Client: The target is a bacterial DUF4019 domain-containing protein: MNEHDGQVDEARAAAEAWLAWVDRGDAHEAWRRASELFRRMVSEEKWRESLERAQLPVGRAVSRTFRSGTYTTELPGAPDGEYVVLEYATTFERKRNGVETVTMQREADGEWRLSGYYIR

The starting design is an antibody Fv, numbered sequentially along each chain: VH: QVQLVESGGGSVQPGRSLRLSCEASGFTSDESIMHWVRQPPGKGLEWVSSIFDYYDLTAYADSVKGRFTISRDNARNSLYLQMNSLRLEDTAFYYCAKDAWRKTRRRKVSSYWGQGTLVTVSS VL: QSVLTQPPSASGTPGQRVTISCSGSSSKFEDYLLYWYQQLPGTAPKLLIYRNDNRPSGVPDRFSGSRSGTSASLAISGLRSEDEADYYCAAYLGIFTGEHVFGTGTKVTVL

Folding the sequences together gives this model.
């Protein structure tokens, strides 16, 4: 039991709510619901292009299994804050052993919002 | 002993390709971001590309987008830069660099650089 | 591409304090994390400051970084002859975009 398991659980719930927008193919809502910092640094157009490029070789997610969540206050290349990095084992249409990495950032209102999404 | 060693530099004509390699040794399983940074002789540093171990994200400078591809081979502890459609302005020393973090609550950053390998693009 | 502007040169005598500025023109610069590198003649760069004001192990506390809005500074106190080098600021916010940019560089001369 980690001392941050409650924060990881909260961030995981928010991440899975956010992933539902990606699964529906709604790149606009996925971007709009991201953290303010993410939206300032990544335009919706760049987000859409990057998501399409990442999804093209693998297709859409078919199923996913939560693997881990790591709470941290310091991430490389990010301002100090509260973050949870979540990993999922994900089956995609064209890749059976994919990995989704979802980074959640706690914002000033106490809510966890998306600050990173990567497929590998 | 922590080391990064670049190789693969050389002289080529415009339009040709080169592949740079960077072999890492002596590193722990810390999380990292790896970079290619170039420096034209007598000039300043210019970031080329990065690959994030933690987020599996690649990024490129606008000047190389679509021509260069960064990749890594974790089994070999190696970083690569595939450089296609080389231009005169790509002439530079190319450095491999690694920013590494310990997996502790209050991480300390270490930055490691190789010696550089020269790429010369000329007619 | 974003540009980080530094003075081309700075100088001081041994024992003096030298300050090098780094400024960006984009409002995004306020969100980037600042790094500072030292490059001694003929060598690879060495990290002096990461994440605005943190020193890696082995970097003396006479090197300090600071940040205000769209501007950042590296201060070298107790200047020594071995500090004669080129100094670069760098900015990136890797978690989001991976975008990375180096400053124009400052040559520090110890008189």
């Amino acid at each position: 039991m980690n001392e941050h398991d409650g924060q990881v659980d909260e961030a995981r719930a928010a991440a899975e709510a956010w992933l539902a927008w990606v699964d529906r193919g709604d790149a606009h809502e996925a971007w709009r619901r991201a953290s303010e910092l993410f939206r300032r640094m990544v335009s919706e157009e760049k987000w859409r292009e990057s998501l399409e490029r990442a999804q093209l070789p693998v297709g859409r997610a078919v199923s996913r299994t939560f693997r881990s969540g790591t709470y941290t206050t310091e991430l490389p290349g990010a301002p100090d804050g509260e973050y949870v990095v979540l990993e999922y084992a994900t089956t995609f249409e064209r890749k059976r052993n994919g990995v989704e990495t979802v980074t959640m950032q706690r914002e000033a209102d106490g809510e966890w919002r998306l600050s990173g999404y990567y497929i590998r | 002993q922590v080391q990064l060693v670049e190789s693969g530099g050389g002289s080529v004509q415009p339009g040709r390709s080169l592949r740079l390699s960077c072999e890492a040794s002596g590193f722990t399983s810390d999380e990292s971001i790896m970079h290619w940074v170039r420096q034209p002789p007598g000039k300043g540093l210019e970031w080329v590309s990065s690959i994030f171990d933690y987020y599996d994200l690649t990024a490129y400078a606008d000047s190389v987008k679509g021509r260069f591809t960064i990749s890594r081979d974790n089994a070999r502890n190696s970083l690569y830069l595939q450089m296609n459609s080389l231009r005169l302005e790509d002439t530079a020393f190319y450095y491999c660099a690694k920013d590494a973090w310990r997996k502790t609550r209050r991480r300390k950053v270490s930055s490691y650089w190789g010696q550089g390998t020269l790429v010369t693009v000329s007619s | 591409q974003s540009v980080l502007t530094q003075p081309p040169s700075a100088s001081g005598t041994p024992g003096q304090r030298v300050t090098i500025s780094c400024s960006g023109s984009s409002s995004k610069f306020e969100d980037y994390l600042l790094y500072w590198y030292q490059q001694l003649p003929g060598t690879a760069p060495k990290l002096l400051i990461y994440r605005n004001d943190n020193r890696p192990s082995g970097v003396p506390d006479r090197f300090s970084g600071s940040r205000s809005g769209t501007s950042a500074s590296l201060a070298i106190s107790g200047l020594r002859s071995e500090d004669e080098a080129d100094y670069y600021c760098a900015a990136y916010l890797g978690i989001f975009t991976g975008e990375h940019v180096f400053g124009t560089g400052t040559k520090v001369t110890v008189l």

How does it sit?

Consultant: Structures and binding effects here are all computational predictions, not measurements. I label antibody residues heavy or light; the others belong to the target. Light CDR-L1 and CDR-L3 cover a helical patch at Leu37, Phe38, Arg40 and Met41. Both chains grip the loop from Leu75 to Asp80, while heavy CDR-H2 lies on strands bearing Val85, Thr101 and Tyr118.

Client: Are heavy W101Y and light R51Y together good or bad for binding?

Consultant: Bad, by prediction. Heavy Trp101 in CDR-H3 rests on Pro76, while light Arg51 in CDR-L2 pairs with Asp80 and hydrogen-bonds to the loop backbone. Tyrosine cannot supply that charge, but the variant has no reliable pose, and neither mutation is isolated.

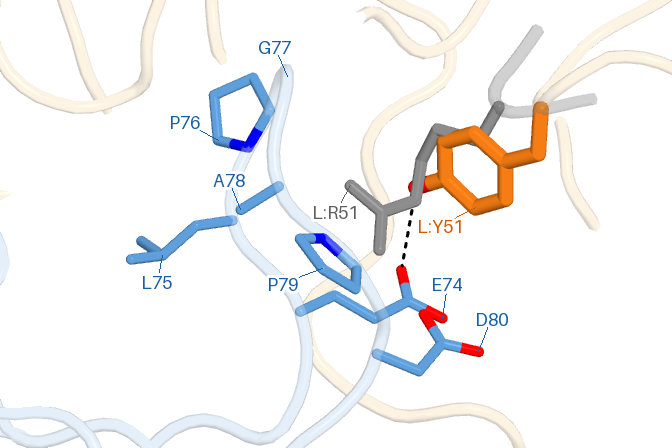
Light R51Y beside target residues Glu74 to Asp80, with the old side chain gray, the new one orange and the target blue. The close-ups each come from a single predicted structure, whose polar contacts are dashed; a bond that most other predictions lack is treated as absent in the text.

Client: Say whether heavy W101M raises predicted binding.

Consultant: It doesn't; predicted binding falls. No convincing pose emerges. Proline stacks well on aromatic rings, so a flexible methionine may be a poor partner for Pro76.

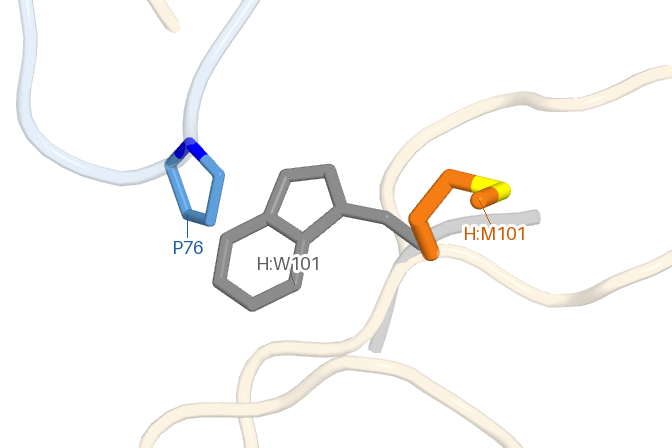
Heavy W101M near Pro76, overlaid on the earlier pose.

Client: Gain, loss or no change from light F96L?

Consultant: Essentially no predicted change. In CDR-L3, light Phe96 touches Leu37, Phe38 and Ser115, whereas leucine keeps only Ser115. The lost contacts seem to matter little in this setting, and the starting design remains the incumbent.

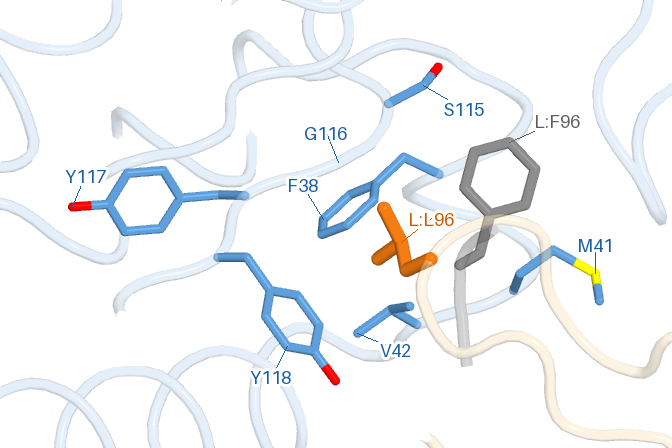
Light F96L near Phe38, Met41 and Ser115.

Client: Is heavy R105E expected to enhance or reduce affinity?

Consultant: Expected to reduce it. Heavy Arg105 in CDR-H3 has no consistent contact and the variant's placement is uncertain, so contacts offer no explanation. Glutamate may be unwelcome near the target's acidic residues.

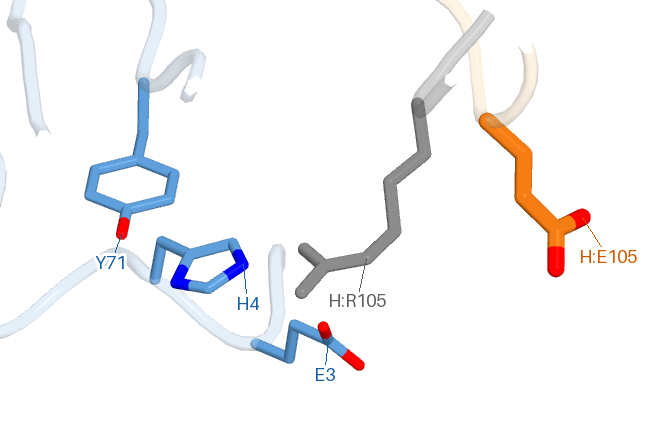
Heavy R105E overlaid on the earlier pose, with Glu3, His4 and Tyr71.

Client: Where does heavy W101Y with light D31Y stand relative to the incumbent?

Consultant: Ahead in predicted binding, so both carry forward. Heavy Tyr101 reaches Leu75 as well as Pro76. In CDR-L1, light Tyr31 trades aspartate's salt bridge to Arg40 for a hydrogen bond and packing, still touching Leu37 and Met41. Heavy Arg105 also gains a bridge to Glu74. The credit is shared, though tyrosine's acceptability at heavy 101 casts suspicion on light R51Y in the first trial.

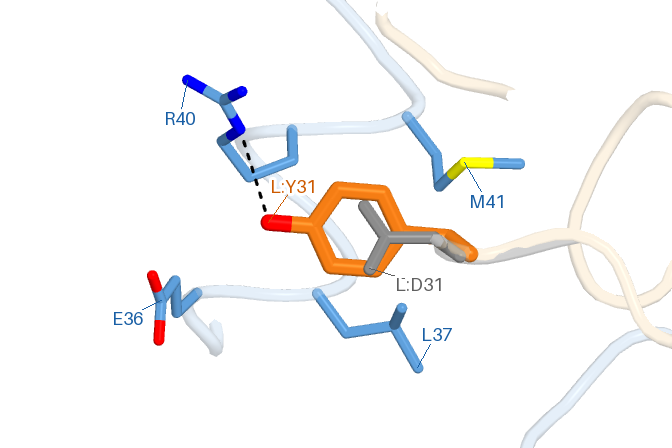
Light D31Y beside Leu37, Arg40 and Met41.

Client: Is the heavy I33V variant predicted to bind less well than the incumbent?

Consultant: Yes, weaker binding is predicted. Heavy Ile33 in CDR-H1 touches Pro76, and valine, a carbon shorter, apparently falls short. Light Tyr92 also loses Pro76, and the bridge to Glu74 disappears.

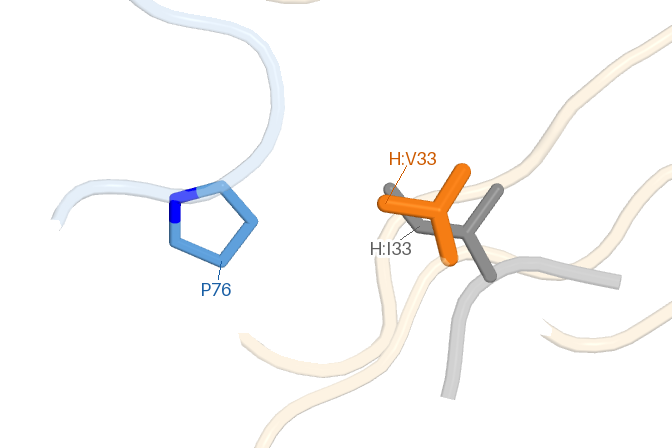
Heavy I33V beside Pro76.

Client: Good or bad for binding: heavy Y55F with heavy Y101F?

Consultant: Predicted to be bad. Both remove a hydroxyl. Heavy Phe55 in CDR-H2 still lies against Thr101 and Tyr118 but cannot hydrogen-bond to Thr103, and heavy Phe101 keeps Pro76 without Leu75. Either loss could be responsible.

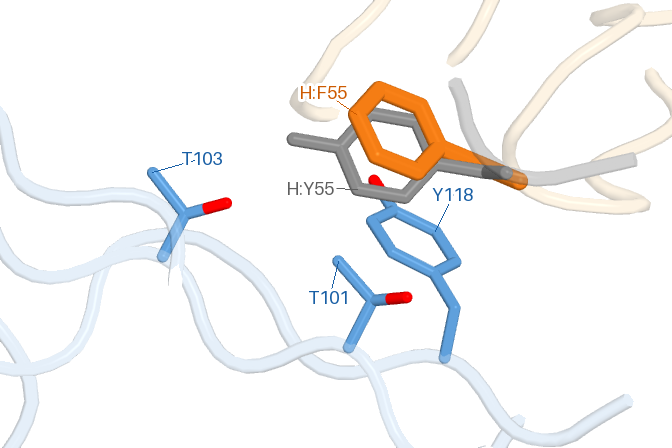
Heavy Y55F among Thr101, Thr103 and Tyr118.

Client: Does light K28N raise predicted binding?

Consultant: It does, by a large predicted margin, and joins the incumbent. Lysine and asparagine at this CDR-L1 position both touch Met41 and hydrogen-bond to its backbone, so contacts don't account for the gain. Perhaps a short, neutral donor is more comfortable near the positive Arg40.

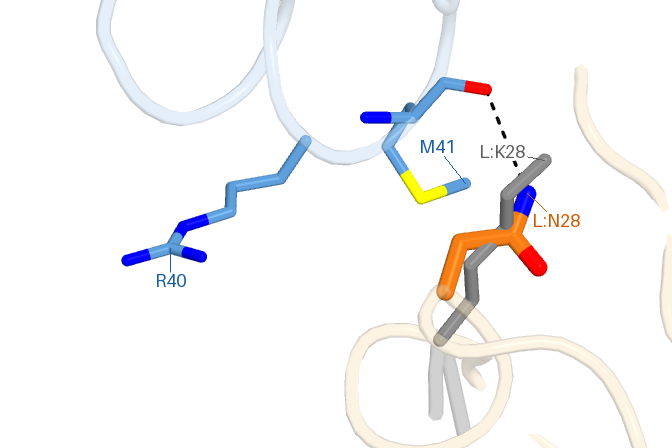
Light K28N beside Arg40 and Met41.

Client: Gain, loss or no change from heavy T104S with light Y32F?

Consultant: A predicted gain, and both are kept. Heavy position 104 in CDR-H3 makes no lasting contact either way, and light 32 in CDR-L1 stays against Met41. Phenylalanine suits that greasy neighbor, but the contacts reveal no clear cause.

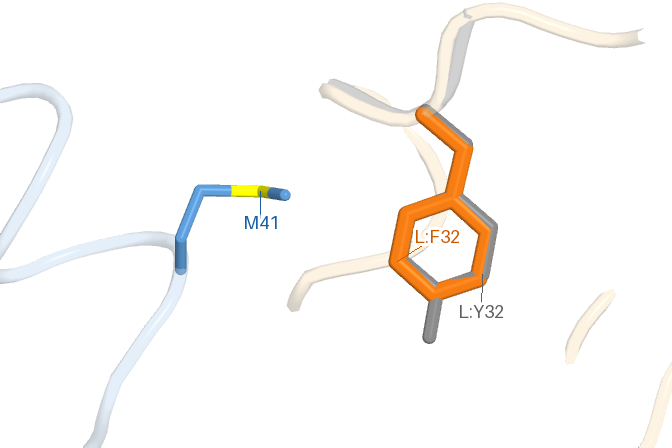
Light Y32F beside Met41.

Client: Are light N28A, L33G and Y92W together expected to enhance or reduce affinity?

Consultant: They are expected to reduce it sharply. Light Ala28 cannot make the side-chain hydrogen bond to Met41, light Gly33 gives up Ala78, and light Trp92 in CDR-L3 meets Gly77 instead of Pro76. The holds on helix and loop change together, so no single mutation takes the blame.

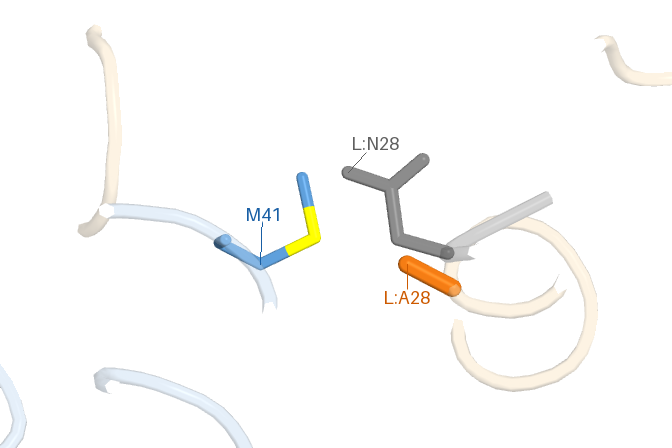
Light N28A near Met41, with the old binder overlaid on the new pose.

Client: Where does the variant with heavy Y54R, D56G and L57I stand?

Consultant: Ahead by prediction, making it the incumbent. In CDR-H2, heavy Arg54 grazes Thr70, where tyrosine had no stable contact. Heavy Gly56 only brushes Arg120, which aspartate packed against, and heavy Ile57 preserves leucine's contact with Tyr118. Light Gly98 gains a backbone hydrogen bond to Tyr118. Glycine might let the loop settle better, but these mutations are not separated.

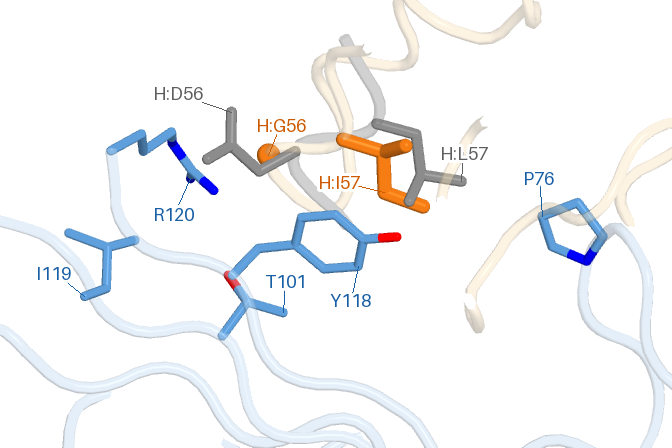
Heavy D56G and L57I near Tyr118 and Arg120.

Client: Is the variant with light Y31D and light F96W expected to bind less well than the incumbent?

Consultant: Yes, much weaker binding is predicted. Light Asp31 restores the salt bridge to Arg40. Light Phe96 by now spans Leu37, Phe38, Met41, Gly77 and Ala78, while tryptophan sits instead against Leu75, Pro76, Val85 and Tyr118. The larger ring may not fit between helix and loop, though the reversion could also contribute.

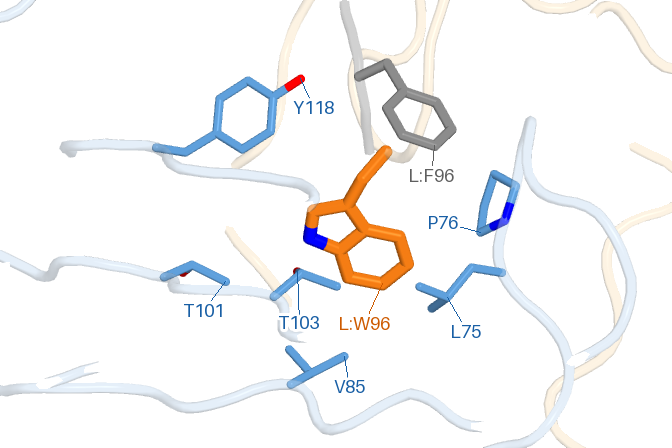
Light F96W among Leu75, Pro76, Val85 and Tyr118, with the old binder overlaid on the new pose.

Client: Are heavy D53N and light Y92F good or bad for binding?

Consultant: Bad, as modelled. Heavy position 53 in CDR-H2 still just skims Arg120, and light 92 still meets Pro76. The contacts leave this unexplained; the missing negative charge or hydroxyl could matter.

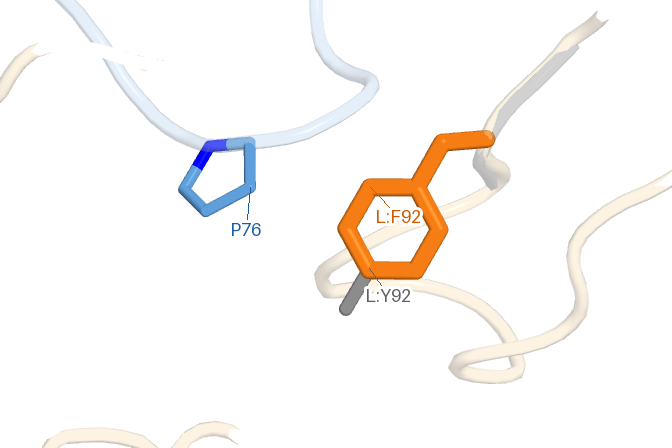
Light Y92F beside Pro76.

Client: Say whether heavy G56E with light L33Y raises predicted binding.

Consultant: It doesn't; predicted binding drops steeply. Heavy Glu56 gains a salt bridge to Arg120, and light Tyr33 reaches Pro79 as well as Ala78. However, light Arg51, Ile95 and Phe96 lose contacts with Ala78, Pro76 and Gly77, respectively. Added bulk may disturb the grip on that loop.

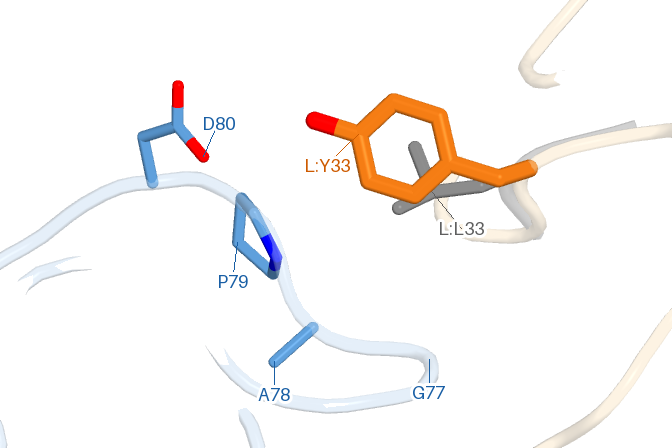
Light L33Y beside Gly77 to Asp80.

Client: Gain, loss or no change from light F96L on the present incumbent?

Consultant: A large predicted loss. Leucine holds Leu37, Phe38 and Met41 but misses Gly77 and Ala78, and light Thr97 loses its hydrogen bond to Tyr118. When this mutation was neutral, phenylalanine wasn't reaching the loop. The ring seems to matter once it links loop and helix.

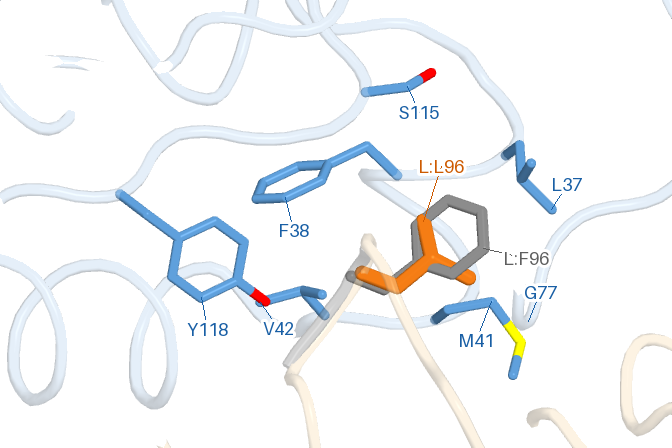
Light F96L among Leu37, Phe38, Met41 and Gly77.

Client: Is heavy R105I with light T97S expected to enhance or reduce affinity?

Consultant: Expected to reduce it greatly. Heavy Arg105 now bridges Glu74 and Asp80, whereas isoleucine holds neither. Light Ser97 in CDR-L3 scarcely reaches Tyr118, losing threonine's backbone hydrogen bond. Both may cost something, and the earlier heavy R105E result also suggests a preference for positive charge there.

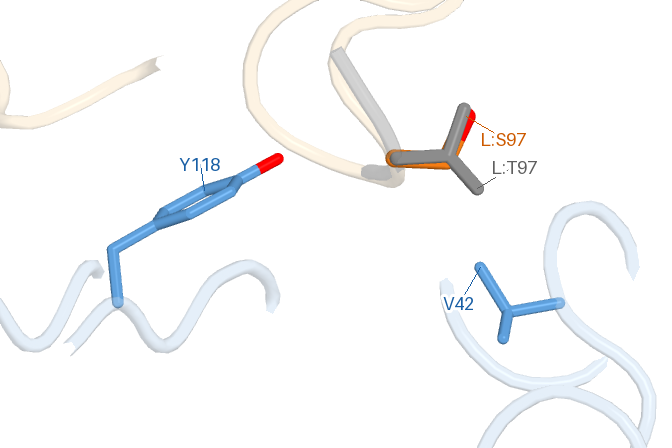
Light T97S near Val42 and Tyr118.

Client: Where do heavy F52N, heavy Y55W and light T97F together leave the design?

Consultant: Far behind the incumbent in predicted binding. Heavy Asn52 in CDR-H2 loses the ring's contact with Pro76. Heavy Trp55 keeps Leu75 and Val85 but exchanges Thr101 for Glu87 and Arg120. Light Phe97 meets Phe38 and Val42, giving up the bond to Tyr118. The new contacts apparently fail to replace the old.

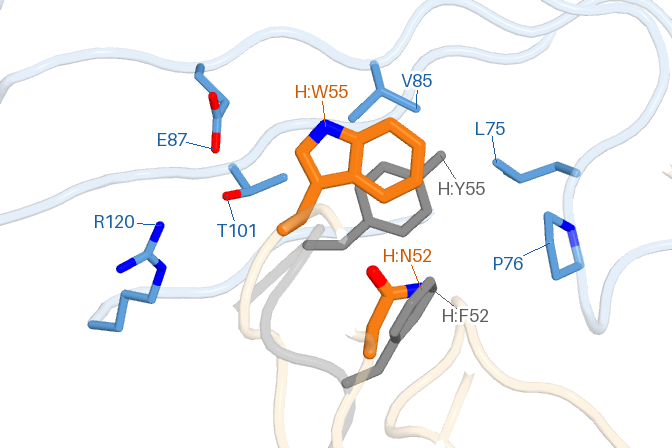
Heavy Y55W and F52N near Leu75, Pro76, Val85 and Arg120.

Client: Which design comes out best?

Consultant: The one from trial 11, predicted to bind far better than the start, with a confidently modelled interface. It carries heavy Y54R, D56G, L57I, W101Y and T104S, and light K28N, D31Y and Y32F: VH: QVQLVESGGGSVQPGRSLRLSCEASGFTSDESIMHWVRQPPGKGLEWVSSIFDRYGITAYADSVKGRFTISRDNARNSLYLQMNSLRLEDTAFYYCAKDAYRKSRRRKVSSYWGQGTLVTVSS VL: QSVLTQPPSASGTPGQRVTISCSGSSSNFEYFLLYWYQQLPGTAPKLLIYRNDNRPSGVPDRFSGSRSGTSASLAISGLRSEDEADYYCAAYLGIFTGEHVFGTGTKVTVL

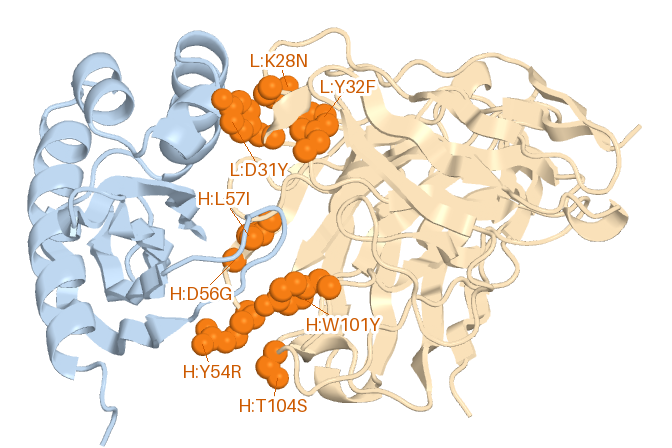
The final complex, with the target pale blue, the binder pale orange and the mutated side chains as orange spheres.

Client: What does this target want from a binder?

Consultant: The predictions favor surrounding Pro76 with rings and hydrophobic side chains: heavy Ile33, Phe52 and Tyr101, and light Tyr92 and Ile95. The loop's acidic ends, Glu74 and Asp80, suit heavy Arg105 and light Arg51. Along the helix, the favored set is a neutral donor at light 28, tyrosine at light 31 and phenylalanine at light 32, with light Phe96 spanning helix and loop. On the strands, heavy Tyr55 and Ile57 provide packing, while the light CDR-L3 backbone hydrogen-bonds to Tyr118.

The predictions disfavor shortening heavy Ile33, losing the ring at heavy 101, replacing heavy Arg105, or resizing light Phe96 in the final design. They also caution against added bulk that disturbs the loop and against stripping hydroxyls from heavy Tyr55, heavy Tyr101 and light Tyr92, though that evidence comes from combined mutations.